# Fitting a helical minibinder to a lipoprotein surface

The surface this binder covers on its target, a lipoprotein, is built largely from helices and mixes charged side chains with aromatic and aliphatic ones. The binder is a 68-residue helical miniprotein. All structures and binding effects described here are computed predictions, and none has been measured.

Target sequence: MKKIYTAALLMAAVGVTACVSYAWNDKPDYIQSAEVRVTSYLTSDYGKTACNSTKINEQHRELGCVNKVKGKTFQYAVYSASQAPYAVSRPFYLEAINDNAKQSAEQGLMRYLQINTKAAG

Starting binder sequence: SSYEIVMKAKKLVKDAAKKGKEALGKAIIKILKIIEELKPYENEPKTDAAIKILDKIFDEAEKLKLQQ

Computed backbone of the complex, before any changes:
């Protein structure tokens, strides 16, 4: 059944190349890194999770993640590491927006991402 | 062993860095899979320590990828 993975990757690469020529010019590398990392870590911590970034303004993006296993959504603000109020060891800095995102920062793999849970206060 | 897993991940990143951005992306995916395989055993001290180191290796791979 995983042979479809290989074909889907190739088809996604072809379609993604066309879309990426437009959308990728507007999506910095730190956003791409955050999408991959948060999706994988949330999937490990909570089960299958899908994340999508949305441009809020020129200075930051929002990462919205849906976990269907637990029926939870997680919302994070994503900034370049250069905008973090403290040193982070990766190219992105995350602020937890909703309660699920705040809770995610306290356990599992998400603990390692140095997520700011106090920005809203 | 946990030590061997960490050393293999470090070599994977080092080798991928010589090949460029695309290879580093593939190395990152492999590191994610290793972490996922170790996660169920995270209550063991040696496994927990390995996961923490793998997370740092992941950070390093992402930094190298940004350079290229």
């Amino acid at each position: 059944m995983k042979k479809i993975y290989t074909a889907a990757l190739l088809m996604a690469a072809v379609g993604v190349t066309a879309c990426v020529s437009y959308a990728w010019n507007d999506k910095p590398d730190y956003i791409q890194s955050a999408e991959v990392r948060v999706t994988s870590y949330l999937t490990s911590d909570y089960g299958k999770t899908a994340c999508n970034s949305t441009k809020i303004n020129e200075q930051h993006r929002e990462l919205g993640c849906v976990n269907k296993v637990k029926g939870k959504t997680f919302q994070y603000a994503v900034y370049s590491a250069s905008q973090a109020p403290y040193a982070v060891s990766r190219p992105f800095y995350l602020e937890a927006i909703n309660d699920n995102a705040k809770q995610s920062a306290e356990q599992g793999l998400m603990r390692y991402l140095q997520i700011n849970t106090k920005a809203a206060g | 062993s946990s030590y061997e897993i960490v050393m293999k991940a470090k070599k994977l990143v080092k080798d991928a860095a010589k090949k460029g951005k695309e290879a580093l992306g593939k190395a990152i995916i492999k590191i994610l899979k290793i972490i996922e395989e170790l996660k169920p055993y995270e209550n063991e001290p040696k496994t927990d320590a390995a996961i923490k180191i793998l997370d740092k290796i992941f950070d390093e791979a992402e930094k190298l990828k940004l350079q290229q």

In the starting model, the binder's second helix meets target Asp29, Ser40, Asp45 and Leu109. Its third helix lies against target Arg37, Tyr41, Tyr112 and the loop from Ser89 to Pro91. Each step makes one substitution in the working design, meaning the best design so far, and is compared with it.

## 1. F58D

Phe58, in the binder's third helix, rests against target Arg37 and is replaced by aspartate. The variant is a far poorer predicted binder and is set aside. It has no reliable modelled placement. Although aspartate could in principle pair with arginine, this position probably needs nonpolar bulk.

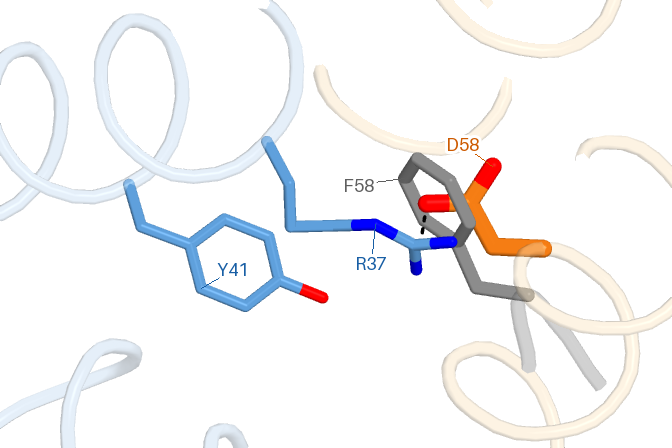
F58D is shown with target Arg37 and Tyr41, with the old side chain gray, the new one orange and target residues blue. Each close-up shows one of several predicted models, with close polar atoms joined by dashes; the text follows the consensus of the predictions, so the two can differ.

## 2. K39E

Binder Lys39, in the second helix, forms a salt bridge with target Asp45 and lies against both Asp45 and Leu109. With glutamate here, the design is predicted to bind much worse, so lysine stays. No trustworthy complex emerges, plausibly because the substitution puts like charges face to face.

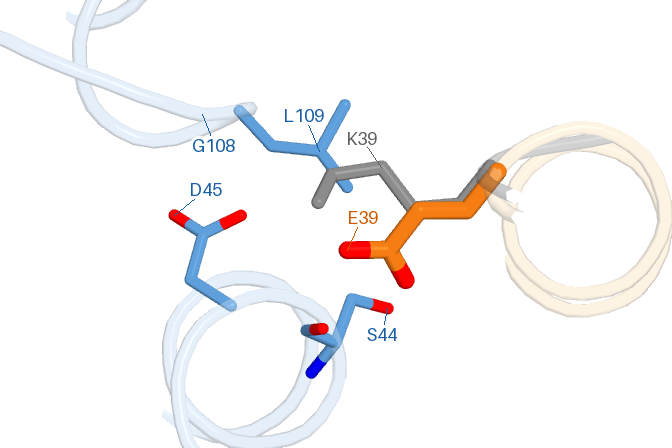
K39E is laid onto the earlier design's pose, beside target Ser44, Asp45, Gly108 and Leu109.

## 3. I51V

Ile51 in the third helix contacts target Tyr112, and valine shortens it by one carbon. The result is a poorer predicted binder and is dropped. Its position on the target is uncertain, but valine may be too short to reach the ring well.

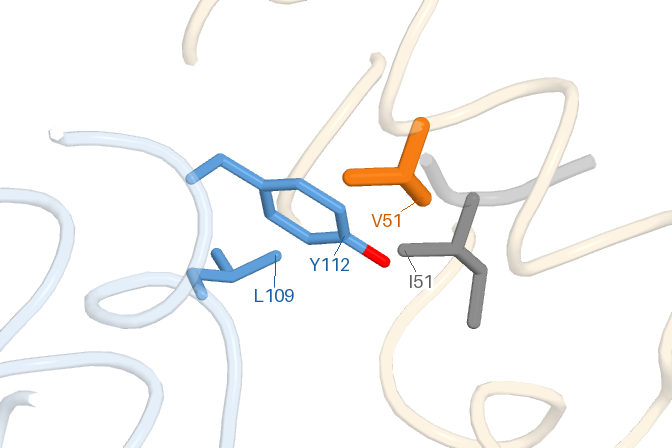
I51V appears with target Leu109 and Tyr112.

## 4. K52Q

The neighbouring Lys52 also leans on target Tyr112, and here it becomes glutamine. This variant is predicted to bind better and becomes the working design. Gln52 keeps the same contact, so the contacts alone do not explain the gain. A neutral amide may suit a region containing target arginines better than a positive charge does.

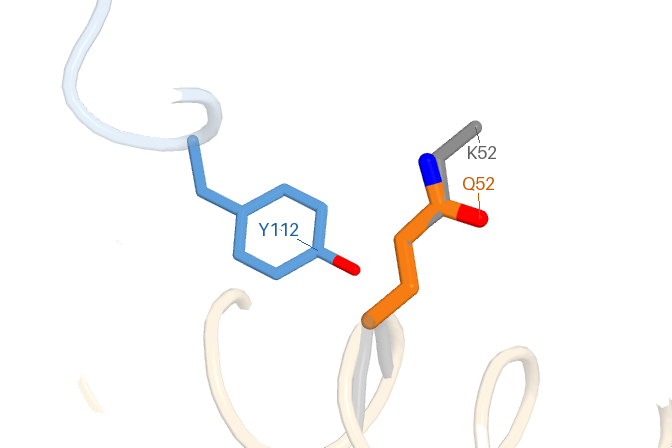
K52Q is shown at target Tyr112, with the old binder laid onto the new pose.

## 5. K21H

Histidine replaces Lys21, a second-helix residue that forms a salt bridge with target Asp29. Predicted binding is worse, and Lys21 is retained. His21 only grazes the aspartate. Being shorter and mostly uncharged at neutral pH, histidine is probably a weak substitute in this ion pair.

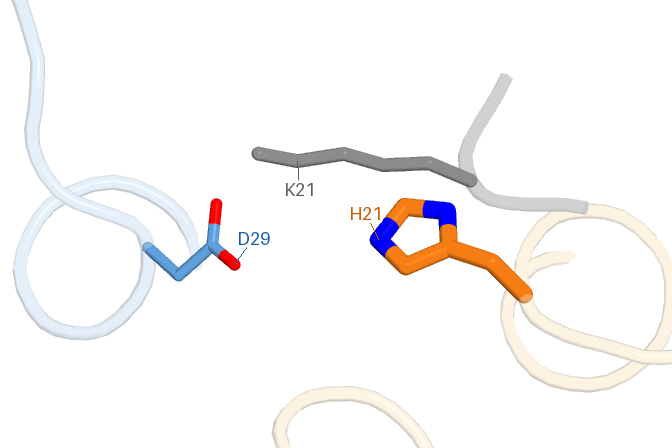
K21H is drawn beside target Asp29.

## 6. E44N

Glu44 sits in a binder loop with no lasting target contact, and is changed to asparagine. The substitution gives a poorer predicted binder and is not kept. Asn44 likewise finds no steady partner, while the binder shifts and its Ile51 picks up packing against target Tyr112. These contacts offer no clear reason for the decline.

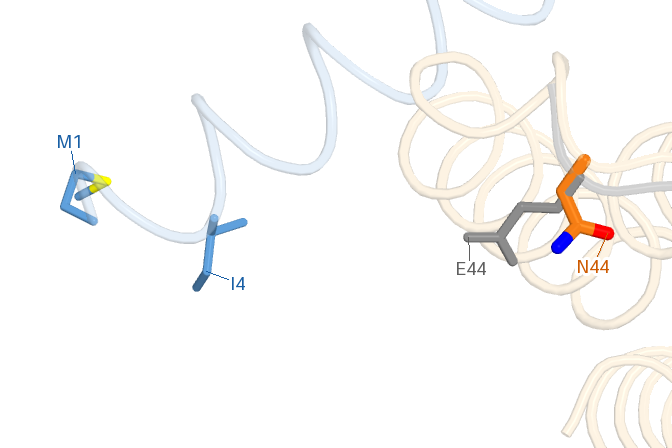
E44N appears with target Met1 and Ile4.

## 7. G25K

Gly25 in the second helix makes no consistent contact with the target. With lysine in its place, the design is a better predicted binder, and G25K joins K52Q in the working design. Lys25 lies against target Trp24, and binder Ile51 gains contact with target Tyr112. Lysine's long chain suits an aromatic face, and it also favors a helix more than glycine does. Either effect could contribute.

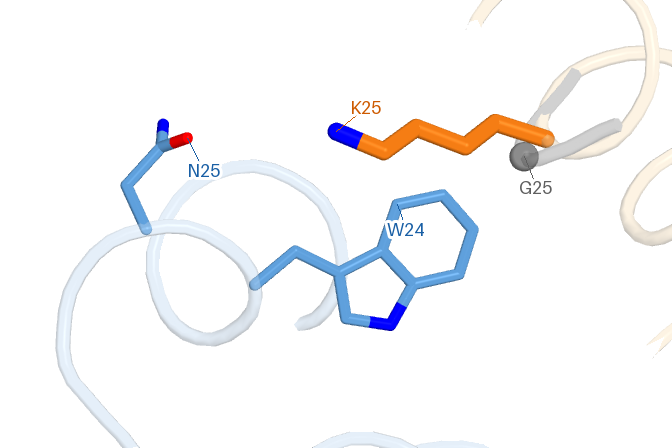
G25K is shown with target Trp24 and Asn25.

## 8. K65W

Near the end of the third helix, Lys65 just brushes target Ser33. Tryptophan here is predicted to bind far worse, leaving the working design unchanged. Trp65 makes only glancing contact with target Gln32. The binder moves, its Lys39 gains packing against target Asp45, and its Lys25 leaves target Trp24. The large ring may disturb the fit while adding little of its own.

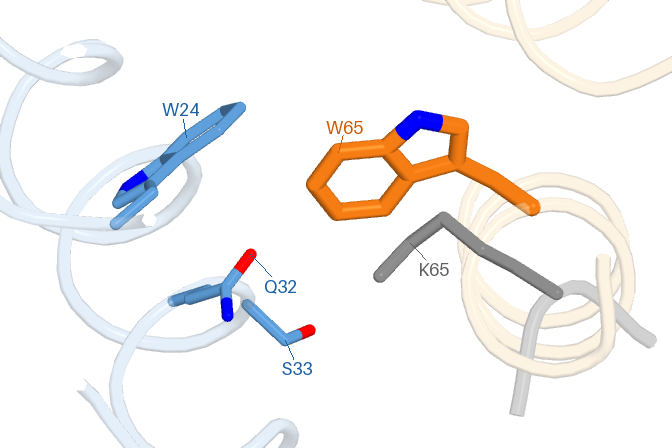
K65W is drawn with target Trp24, Gln32 and Ser33.

## 9. L32D

Leu32 in the second helix sits against target Ser40 and is exchanged for aspartate. This makes a much poorer predicted binder, so leucine remains. Asp32 hydrogen-bonds to Ser40, and binder Lys65 to target Ser33. However, binder Lys25 loses target Trp24, and binder Asp48 loses its salt bridge to target Arg111 and its hydrogen bond to target Tyr112. The new bonds probably cannot repay those losses and the cost of stripping water from a carboxylate.

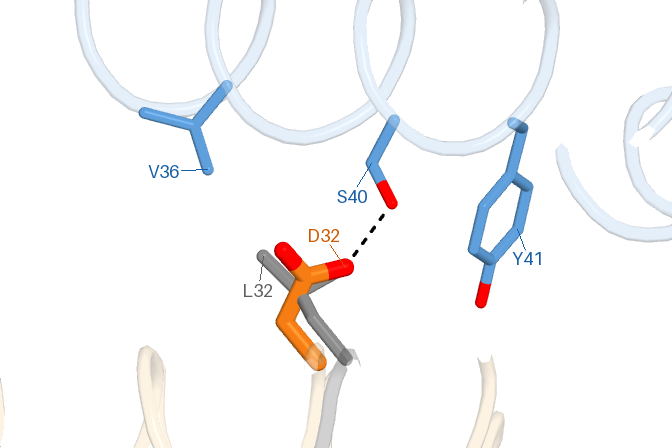
L32D appears with target Val36, Ser40 and Tyr41.

## 10. D59L

Asp59 in the third helix forms salt bridges with target Arg37 and Arg90 and a hydrogen bond with target Ser89. The leucine variant is predicted to bind much worse and is discarded. It cannot be placed with confidence. Leucine has a similar branched shape but lacks the charge and oxygen atoms that this polar site appears to need.

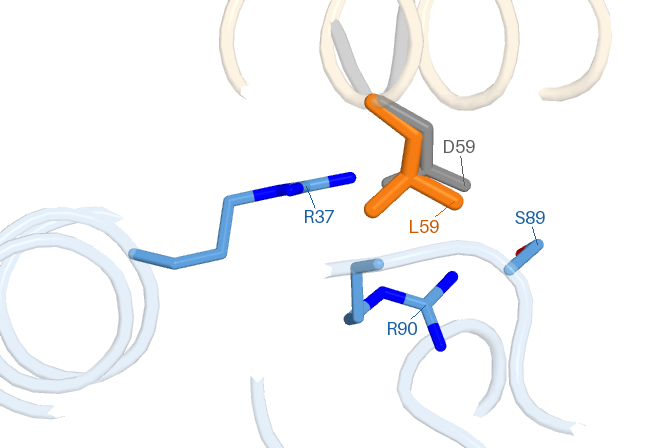
D59L is laid onto the earlier design's pose, with target Arg37, Ser89 and Arg90.

## 11. D55M

One helical turn away, binder Asp55 pairs with target Arg37 and Arg90, hydrogen-bonds to Tyr41 and touches Tyr112. It also has a backbone hydrogen bond with Arg37. Substituting methionine yields a far poorer predicted binder, and aspartate stays. The model settles on no dependable arrangement, probably because a greasy side chain cannot sustain this polar network.

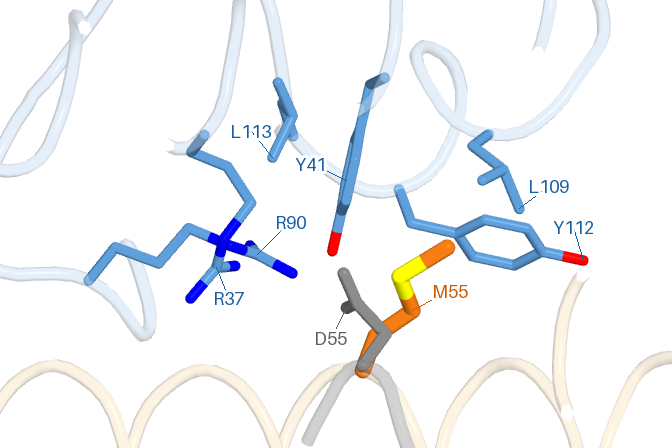
D55M is shown among target Arg37, Tyr41, Arg90, Leu109, Tyr112 and Leu113.

## 12. K25I

Binder Lys25, which rests on target Trp24, now becomes isoleucine. Predicted binding is far worse, so the working design keeps lysine. Ile25 holds no steady contact, and the binder shifts. Hydrophobicity alone seems insufficient here: like glycine, isoleucine lacks the reach and charge of lysine.

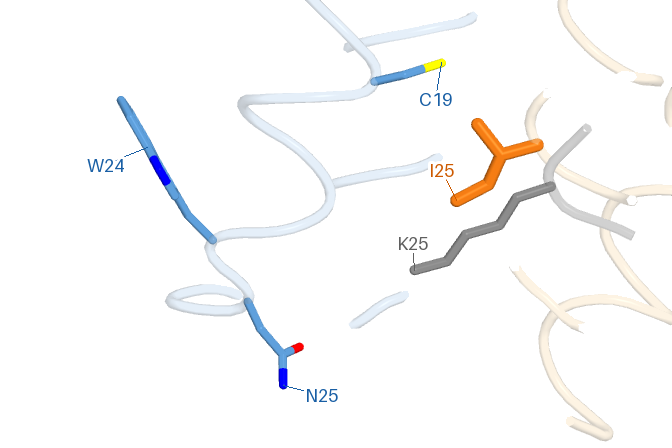
K25I is drawn with target Cys19, Trp24 and Asn25.

## 13. K39L

In the working design, Lys39 lies against target Ser44 and Leu109 while pairing with target Asp45. Leucine at this position makes a much poorer predicted binder and is rejected. Its bound arrangement is unresolved. Since removing the charge and reversing it both do badly, the salt bridge itself probably matters.

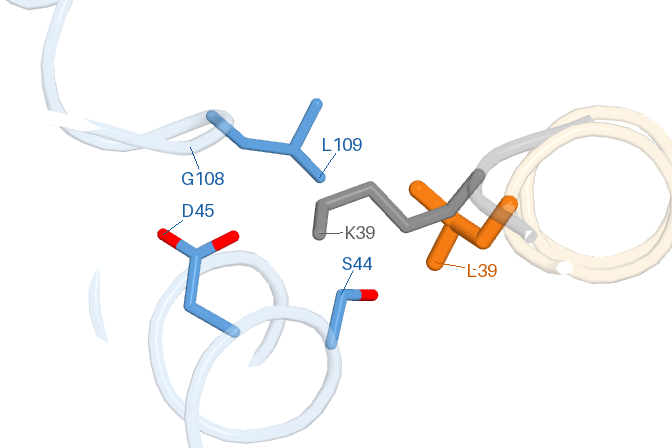
K39L is laid onto the earlier design's pose, beside target Ser44, Asp45, Gly108 and Leu109.

## 14. D59H

Histidine takes the place of binder Asp59, the partner of target Arg37, Ser89 and Arg90. The design is predicted to bind far worse, and Asp59 is kept. No reliable complex is modelled. Histidine can form hydrogen bonds, unlike leucine, so the two results together suggest a need for negative charge.

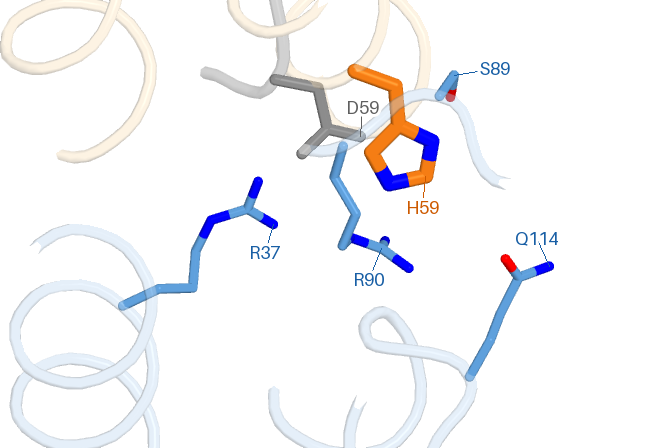
D59H appears with target Arg37, Ser89, Arg90 and Gln114.

## 15. Q52Y

Binder Gln52, in contact with target Tyr112, is changed to tyrosine. A far poorer predicted binder results, and glutamine is carried forward. With no credible placement, there is no evidence that the rings stack. Both lysine and glutamine are slender and flexible, so a rigid ring may be too bulky here.

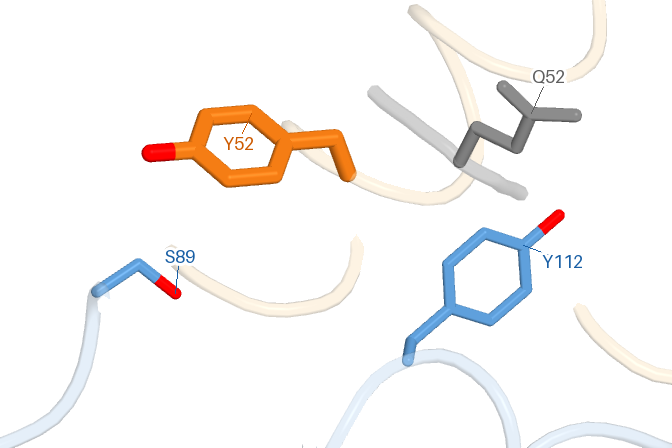
Q52Y is shown with target Ser89 and Tyr112.

## 16. F58L

Phe58, lying against target Arg37 from the third helix, is replaced by leucine. The variant is predicted to bind far better and becomes the working design. Leu58 touches both Arg37 and target Tyr41. As the binder shifts, its Leu32 also reaches Tyr41 and its Lys65 hydrogen-bonds to target Ser33. Meanwhile, binder Lys25 leaves target Trp24, and binder Asp48 gives up its bonds to target Arg111 and Tyr112.

Leucine may let the helices seat more snugly than phenylalanine does, while keeping the nonpolar character that aspartate lacks.

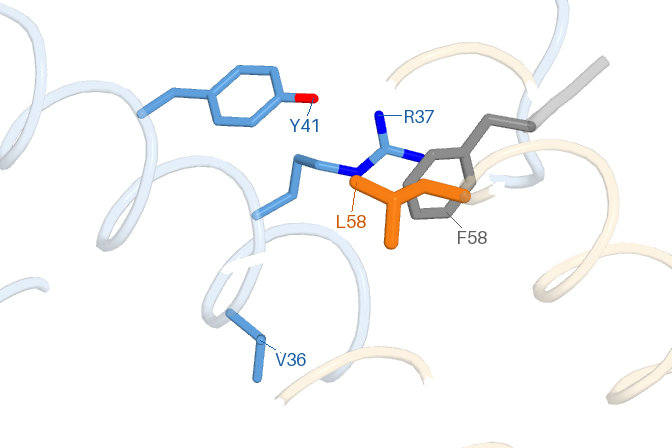
F58L is drawn with target Val36, Arg37 and Tyr41.

## 17. I35Y

Ile35 in the second helix nestles against target Leu109 and is exchanged for tyrosine. This design is a much poorer predicted binder, so isoleucine stays. Its placement is uncertain, but a larger ring with a polar tip may crowd a site suited to aliphatic packing.

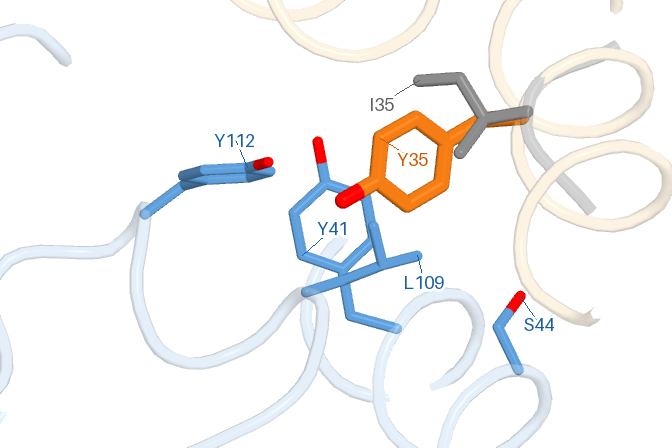
I35Y is laid onto the earlier design's pose, with target Tyr41, Ser44, Leu109 and Tyr112.

## The final design

The best design overall comes from step 16 and carries G25K, K52Q and F58L. It is predicted to bind far better than the start, and its interface is modelled with confidence.

Final binder sequence: SSYEIVMKAKKLVKDAAKKGKEALKKAIIKILKIIEELKPYENEPKTDAAIQILDKILDEAEKLKLQQ

The modelled interface also includes the target's N-terminal helix. Binder Ser2, Ile5, Leu38 and Thr47 meet target Tyr5, for example, and binder Ile34 meets target Ala12. None of these binder positions is varied, so their importance is untested.

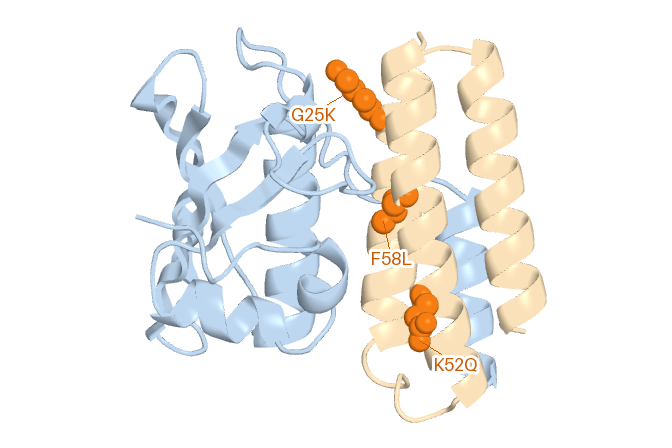
The final complex is shown with the target pale blue, the binder pale orange and side chains that differ from the start as orange spheres.

## What this target wants from a binder

The predictions favor matched charges: aspartates at binder positions 55 and 59 facing the target's Arg37 and Arg90 patch, lysine at 39 for target Asp45, and lysine at 21 for target Asp29. Every replacement tried at these positions worsens predicted binding, most sharply at 39, 55 and 59.

Among these charges, they favor medium-sized aliphatic side chains: leucines at binder positions 32 and 58 against target Tyr41, isoleucine at 35 against target Leu109, and isoleucine over valine at 51. Glutamine is preferred at 52, beside target Tyr112. Lysine is the best residue tried at 25, although its contact with target Trp24 is absent from the final model.

The predictions argue against aspartate at binder positions 32 and 58, and against bulky aromatic rings at 35, 52, 58 and 65. They also favor keeping binder Glu44, a reminder that even a residue with no steady target contact may not be free to change.